# Shaping a nanobody against a Legionella lysozyme inhibitor

Our starting design is a 113-residue nanobody set against a helical surface of its target, an LprI family lysozyme inhibitor from Legionella.

Target: MKFFKLGLFISFIAFNVQLHAGEYMYKSNCRTFDHLGLFEQCLDKQLAFYDGKLNGLYSSFGGNKALEQSELLWIKFKETDCRFMSRAAQDAVRARLVYKACVLEKTKIRINELKNSVSYGGWFRSV

Starting binder: DVQLQASGGGSVQAGGSLRLSCVASQNISKFYLLGWYRQVPGSQRERVALILRSSTSYAGSVEGRFTISRDNAKNSIYLQMNNLKPEDSAVYYCRAQGSGDYWGQGTQVTVSS

Co-folded model of the target and the binder:
Amino acid sequence: MKFFKLGLFISFIAFNVQLHAGEYMYKSNCRTFDHLGLFEQCLDKQLAFYDGKLNGLYSSFGGNKALEQSELLWIKFKETDCRFMSRAAQDAVRARLVYKACVLEKTKIRINELKNSVSYGGWFRSV
Amino acid sequence: DVQLQASGGGSVQAGGSLRLSCVASQNISKFYLLGWYRQVPGSQRERVALILRSSTSYAGSVEGRFTISRDNAKNSIYLQMNNLKPEDSAVYYCRAQGSGDYWGQGTQVTVSS
């Protein structure tokens, strides 16, 4: 999102944070709605759905201790990182929306990481 | 916000049992992490037992003696503690984590030798 217009510095930090926040909201499967409330309802529904998928996938590994530790660290990471990503939002409502959109994207990424865990042992040994 | 109320602590002799309870002010089915932690003065709070994404796990020092459970209808989390030892003496805190991270106020467990 940064380009040659970075020379306009009056709101450089705020501009960069707003673009990053917009990127997270844009990347969600929830389309931008005219009403922030409808956008939040969509995020809550998607979060519940993907948390359910992550719960099932996590449990399918049968209580692996290394996975338990990595999941606890991942939970802390997603919370602190998403709190950071939401810090420059204009108000509490927008901060909450950015936080939820951030967590939603990280949850989708985490699901893909765990789905691909068997492939790392076989396919990506040389990488 | 979610409030967690811990109870059930007390004094018991070594070898005894206690059951801790934690009642939430909201539906606990939405949390992916429910747990019990403990702390002695001067130490960091340590994990005792978790329900993490429906899988249970325990600290090695309590495995086989403690059982974590939940009752969604009562919005409650429990810790059954059997064969208690003096080293189990601590303040026990319940935790519920989902979109937010909430802690109970703690309940004291004291085990006499």

Numbering runs sequentially along each chain, with no antibody scheme. Every structure and every effect on binding here comes from computation, not experiment.

The binder's CDR2 loop lies across the target's Leu54, Asn55, Tyr58, Glu71 and Leu72. CDR1 meets target Ile75 and Lys78, CDR3 reaches target Glu79, and the binder's framework Arg47 forms a salt bridge with target Glu68. Each round substitutes binder residues in the template, the best design so far, and is judged against it.

## Round 1

Q: We put phenylalanine in place of Tyr32, which packs on target Ile75 and hydrogen-bonds to Lys78, and glycine in place of Ser55, which grazes target Tyr58 and Ser59. True or false: predicted binding weakens.

A: True, greatly, and no reliable pose emerges. Losing the tyrosine hydroxyl may matter, but glycine could also loosen CDR2.

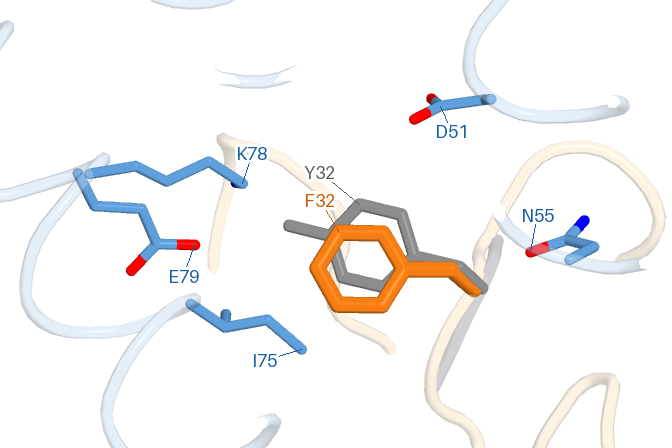
Phenylalanine at binder position 32, overlaid on the template's pose near target Ile75 and Lys78, with the old side chain gray, the new orange and target residues blue. Here and below, any dashes link polar atoms that lie close in one sampled model; the text goes by what most predictions agree on, which may be fewer bonds.

## Round 2

Q: Binder Arg53 rests on target Leu54, Asn55 and Tyr58 and salt-bridges Glu71. Ser57 hydrogen-bonds to target Glu68, and Gly98 skims target Glu79. With alanine, threonine and aspartate in their respective places, is the variant predicted to be affinity-enhancing, affinity-reducing or affinity-neutral?

A: Strongly affinity-reducing in the prediction, with no dependable placement. Alanine cannot span arginine's contacts, and aspartate may repel Glu79.

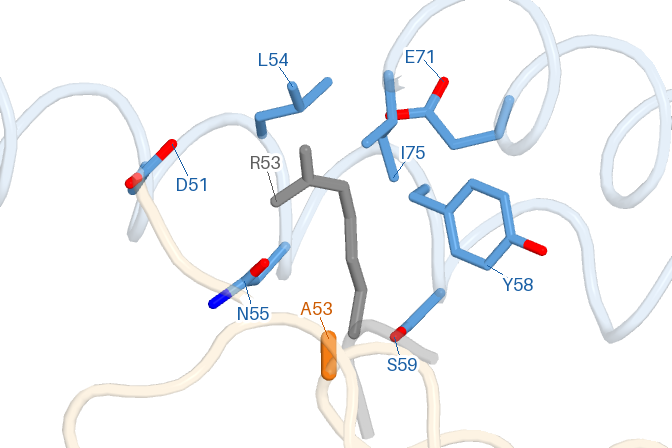
Alanine at binder position 53, overlaid on the template's pose near target Asn55 and Glu71.

## Round 3

Q: Take arginine in place of Leu50, which packs on target Leu72, glutamate in place of Arg53, and tyrosine in place of Ser99, which brushes target Tyr99. Does this enhance modelled binding?

A: No, modelled binding falls sharply and the pose is uncertain. Glutamate would face target Glu71 with a like charge, while arginine brings charge to a greasy contact.

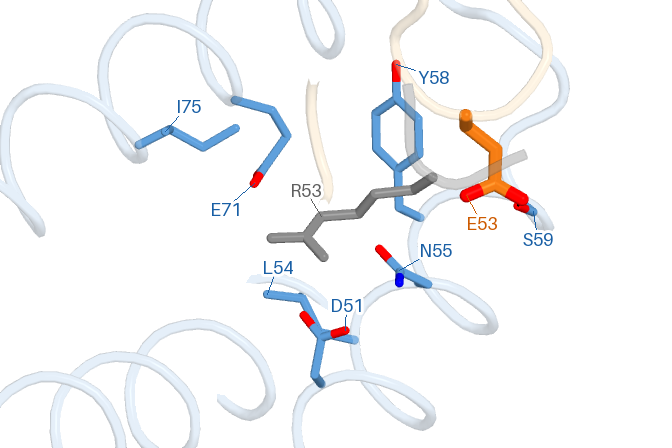
Glutamate at binder position 53, with target Tyr58 and Glu71.

## Round 4

Q: Now glutamine stands in place of Arg53, leucine in place of the lightly touching Ser55, and phenylalanine in place of Ser57, partner to target Glu68. True or false: we should expect weaker binding.

A: True, it is predicted to be much weaker, without a credible pose. Glutamine cannot make the salt bridge, nor phenylalanine the hydrogen bond, and either loss could contribute.

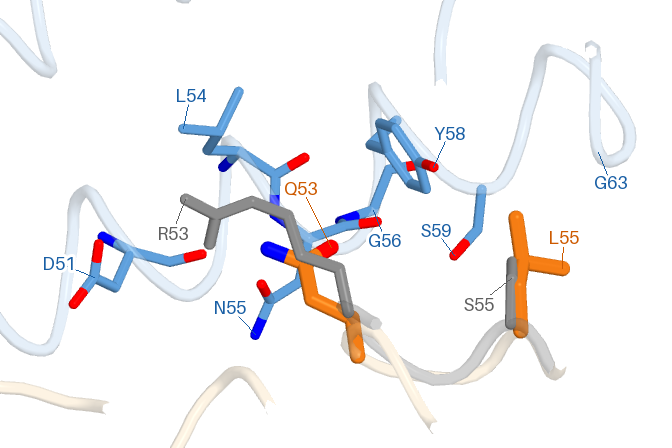
Binder glutamine 53 and leucine 55, overlaid on the template's pose near target Asn55 and Tyr58.

## Round 5

Q: Consider serine in place of binder Tyr58, which has no steady target contact, and leucine in place of Ser99, at the fringe of target Tyr99. Will predicted affinity rise, fall or hold?

A: Predicted affinity rises, and this becomes the template. Leucine packs on target Leu47, Lys100 and Val103, and its backbone hydrogen-bonds to target Tyr99. Binder Ser58 makes no lasting contact, so the newly covered nonpolar patch is the likelier explanation, though neither substitution is tested alone.

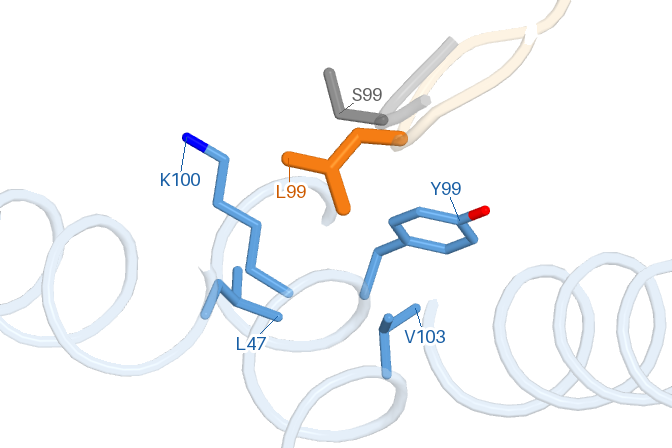
Leucine at binder position 99, with target Leu47, Tyr99, Lys100 and Val103.

## Round 6

Q: Binder Leu52 packs among target Tyr58, Glu68, Glu71 and Leu72. Does glutamine in its place, with asparagine in place of Ser57 and phenylalanine in place of the newly packed Leu99, improve computed binding?

A: No, computed binding is far poorer, and no trustworthy pose results. A polar amide probably suits leucine's hydrophobic seat badly, though the other substitutions may share the blame.

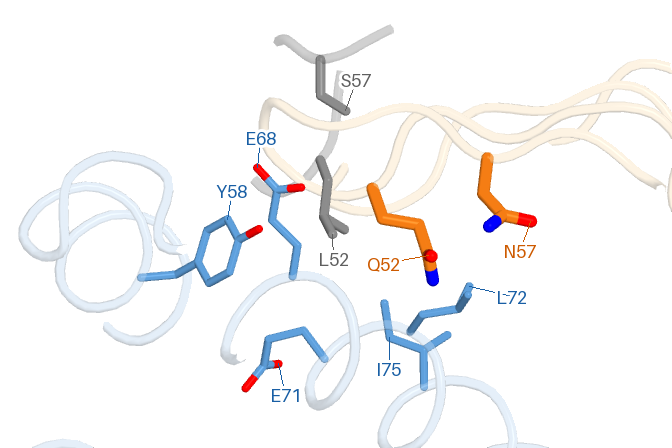
Binder glutamine 52 and asparagine 57, with target Tyr58, Glu68 and Leu72.

## Round 7

Q: In this template, Arg53 salt-bridges both target Asp51 and Glu71. We try glutamine in its place and serine in place of Gly98, which grazes target Lys78 and Glu79. True or false: the variant is predicted to bind less well.

A: True, by a wide margin, and its placement is unresolved. A shorter, neutral side chain gives up both salt bridges, a plausible cause.

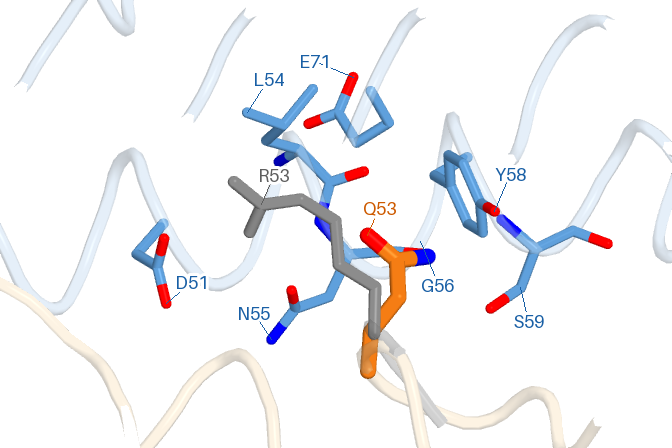
Glutamine at binder position 53, overlaid on the template's pose near target Asp51 and Glu71.

## Round 8

Q: Put tyrosine in place of the salt-bridging Arg53, and another in place of Gln97, which hydrogen-bonds to target Glu79. Is the predicted effect enhancing, reducing or neutral?

A: Predicted affinity is greatly reduced. Binder Tyr53 keeps arginine's packing and hydrogen-bonds to target Glu71, but the salt bridges go. Tyr97 packs on target Ile75 and Glu79 without the hydrogen bond, and binder Leu99 leaves target Leu47 and Val103. Disruption at either site could outweigh the added contacts.

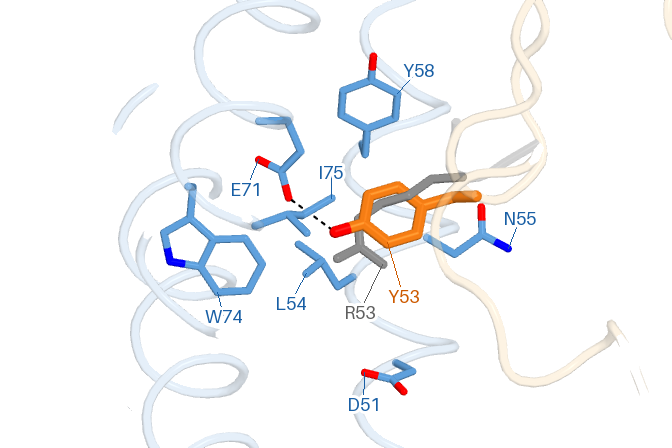
Tyrosine at binder position 53, with target Leu54, Tyr58 and Glu71.

## Round 9

Q: Binder Asp101 sits near the like-charged target Glu79. Does serine in its place, alongside glutamine in place of Arg53 and phenylalanine in place of Ser55, strengthen predicted binding?

A: No, predicted binding drops steeply, with no convincing pose. Any relief of repulsion seems too small to offset the CDR2 substitutions.

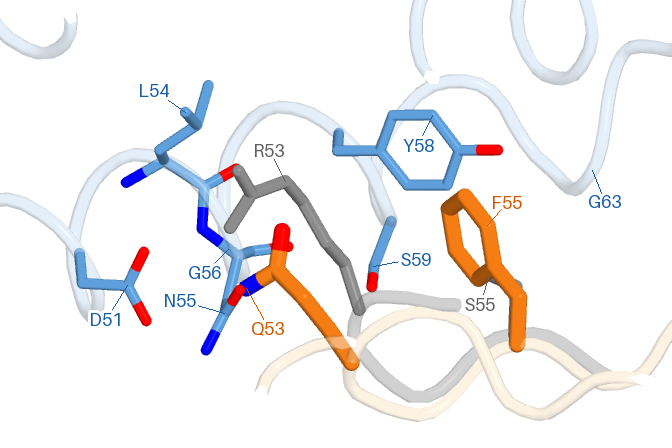
Binder glutamine 53 and phenylalanine 55, overlaid on the template's pose near target Asn55 and Ser59.

## Round 10

Q: Next come glycine in place of Arg53, tyrosine in place of Gln97, beside target Glu79, and tyrosine in place of Leu99, against target Val103. True or false: modelled binding falls below the template's.

A: True, far below, and the binder finds no secure position. Glycine leaves no side chain for arginine's site, but three contacts change at once, so the cause stays open.

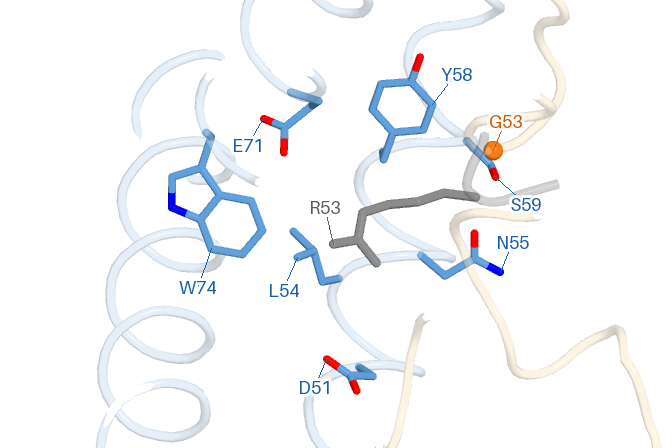
Glycine at binder position 53, with target Leu54, Asn55 and Glu71.

## Round 11

Q: We use glutamine in place of Leu52, which leans on target Tyr58 and Leu72, and methionine in place of Leu99, which covers target Val103. Is that predicted to raise affinity, lower it or leave it alone?

A: Predicted affinity is much lower, and the pose doubtful. Methionine stays hydrophobic, so suspicion falls more on glutamine, shared with round 6.

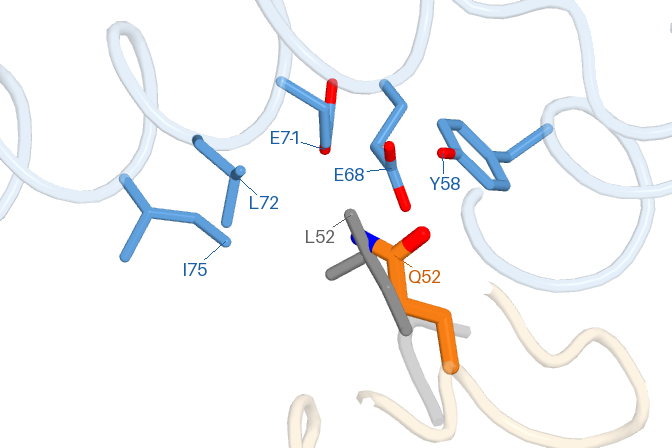
Glutamine at binder position 52, overlaid on the template's pose near target Tyr58 and Leu72.

## Round 12

Q: Try valine in place of Leu33, which scarcely reaches target Leu72 and Ile75, tyrosine in place of Arg53, and histidine in place of Gly98, near target Lys78 and Glu79. Does predicted binding improve?

A: Yes, it improves in the prediction, and all three carry into the new template. Binder Val33 packs on target Leu72 and Ile75. Tyr53 covers target Leu54, Asn55 and Tyr58 and hydrogen-bonds to Glu71, while His98 only skims target Asp51 and Glu79. Binder Tyr32 trades its hydrogen bond to target Lys78 for packing on Lys78 and Glu79, and binder Leu99 loses target Leu47.

Closer packing may explain the gain. Tyr53 also appears in round 8, so its value apparently depends on its companions.

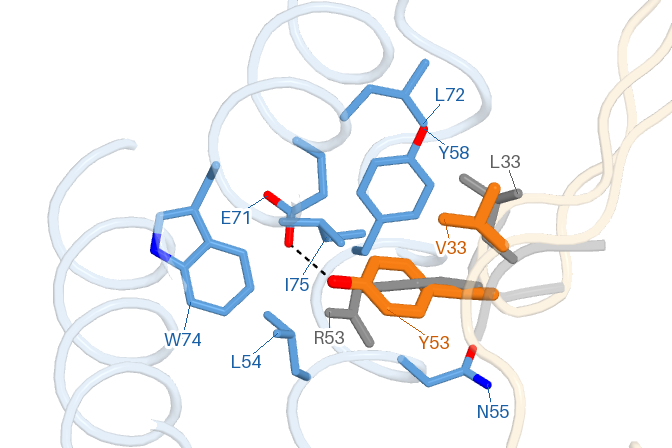
Binder tyrosine 53 and valine 33, with target Tyr58, Glu71, Leu72 and Ile75.

## Round 13

Q: We put isoleucine in place of Val33, which contacts target Ile75, aspartate in place of Leu52, and tyrosine in place of Leu99, now on target Tyr99, Lys100 and Val103. True or false: computed binding weakens.

A: True, markedly, and no firm pose is found. Aspartate would sit near target Glu68 and Glu71, probably exchanging packing for repulsion.

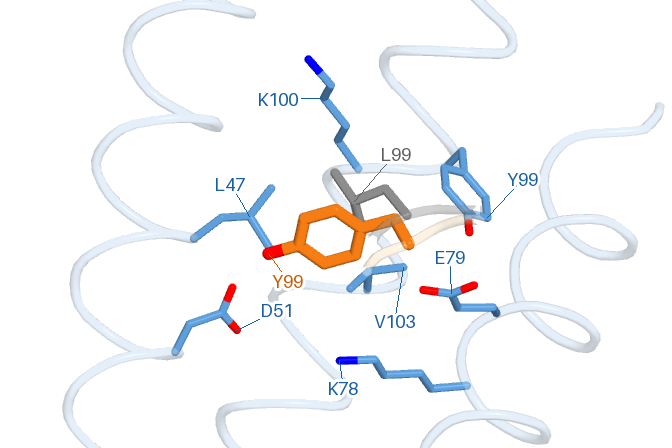
Tyrosine at binder position 99, overlaid on the template's pose near target Lys100 and Val103.

## Round 14

Q: Binder Tyr32 now hydrogen-bonds to target Glu79, and Tyr53 to target Glu71. How would you class the predicted effect of histidine and isoleucine in their respective places: enhancing, reducing or neutral?

A: Strongly affinity-reducing, as modelled, with an unreliable pose. Both replacements are shorter and may miss the glutamates, and isoleucine has no polar tip.

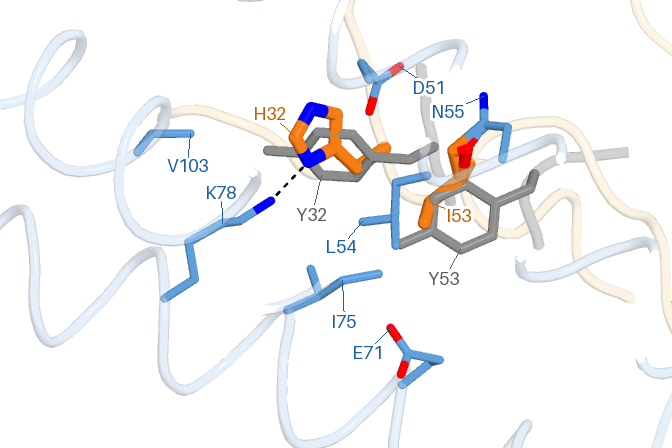
Binder isoleucine 53 and histidine 32, with target Glu71, Ile75 and Lys78.

## Round 15

Q: Here we have arginine in place of Tyr32, which lies on target Ile75, Lys78 and Glu79, glycine in place of the well-packed Leu52, and asparagine in place of the peripheral Ser55. Is stronger binding predicted?

A: No, far weaker binding is predicted, without a clear pose. Glycine would leave a hollow over target Leu72, and arginine may be unwelcome beside Lys78.

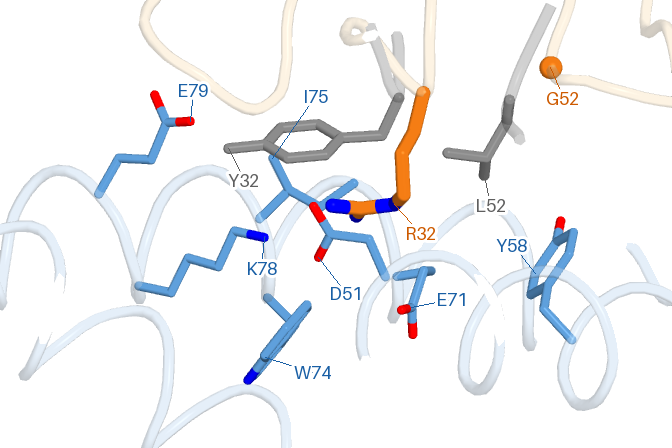
Binder arginine 32 and glycine 52, overlaid on the template's pose near target Tyr58, Ile75 and Lys78.

## Round 16

Q: Take glutamine in place of Ser57, hydrogen-bonded to target Glu68, and arginine in place of Gly100, whose backbone hydrogen-bonds to target Glu79. True or false: the variant is predicted to bind less well.

A: True, much less well. Glutamine merely packs on Glu68, and arginine hardly reaches Glu79, so both hydrogen bonds vanish. Binder Tyr32 also loses Glu79, and Val33 loses target Leu72. Small residues probably allow a closer approach here.

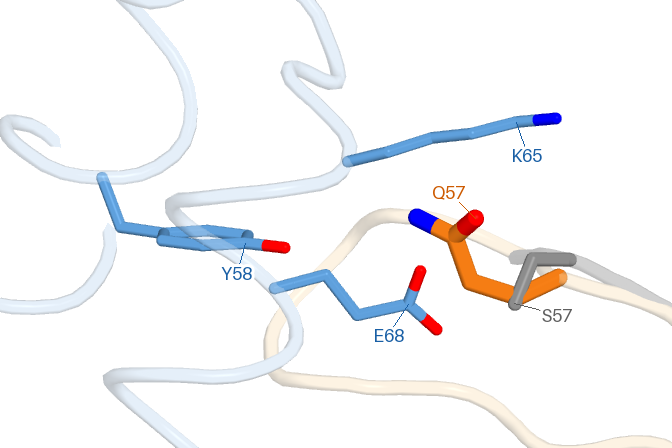
Glutamine at binder position 57, with target Tyr58, Lys65 and Glu68.

## Round 17

Q: With serine in place of Tyr32, which covers target Ile75, and lysine in place of Leu99, which packs on target Lys100 and Val103, does predicted affinity climb, drop or stay level?

A: Predicted affinity drops heavily, and the placement is uncertain. Serine lacks the ring's surface, and lysine may repel Lys100.

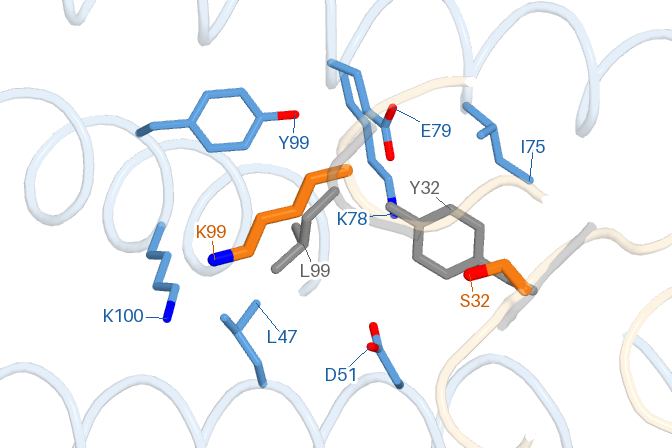
Binder lysine 99 and serine 32, overlaid on the template's pose near target Ile75 and Lys100.

## Round 18

Q: Consider glutamate in place of Leu50, which packs on target Glu68 and Leu72, tyrosine in place of the hydrogen-bonding Ser57, and proline in place of Leu99, on target Val103. Does this enhance modelled binding?

A: No, modelled binding is reduced, though less drastically than in the previous round. Glutamate sits near the like-charged Glu68, and proline leaves the Val103 patch. Tyrosine hydrogen-bonds to target Tyr58 instead of Glu68 and packs on target Gly63 and Glu68, perhaps compensating partly.

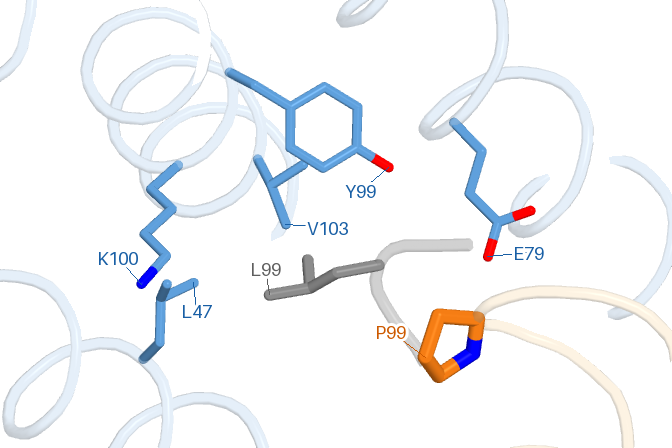
Proline at binder position 99, with target Glu79, Tyr99 and Val103.

## What this target wants

The best design overall comes from round 12, and differs from the start at binder Val33, Tyr53, Ser58, His98 and Leu99. It is predicted to bind far better than the start, with moderate confidence in the modelled interface.

Final binder: DVQLQASGGGSVQAGGSLRLSCVASQNISKFYVLGWYRQVPGSQRERVALILYSSTSSAGSVEGRFTISRDNAKNSIYLQMNNLKPEDSAVYYCRAQHLGDYWGQGTQVTVSS

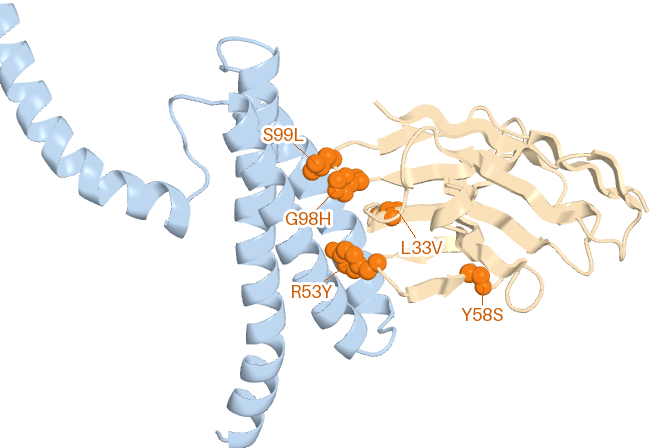
The final complex, with the target pale blue, the binder pale orange and side chains differing from the start as orange spheres.

Because substitutions always come in groups, each preference is an inference. The predictions favor aliphatic side chains at binder positions 33, 50 and 52, around target Leu72, and leucine at binder position 99, against target Tyr99, Lys100 and Val103.

They also favor hydrogen bonds to the target's glutamates. Binder Tyr32, Gln97 and the backbone at 99 and 100 meet Glu79, and binder Ser57 meets Glu68. Binder position 53 appears to need a long, flat-ended side chain, arginine or tyrosine, that covers target Leu54 and Tyr58 while reaching Glu71.

The predictions argue against acidic residues at binder positions 50, 52 and 53, polar replacements for Leu52, shorter side chains at 32 and 53, and added bulk at 57 and 100.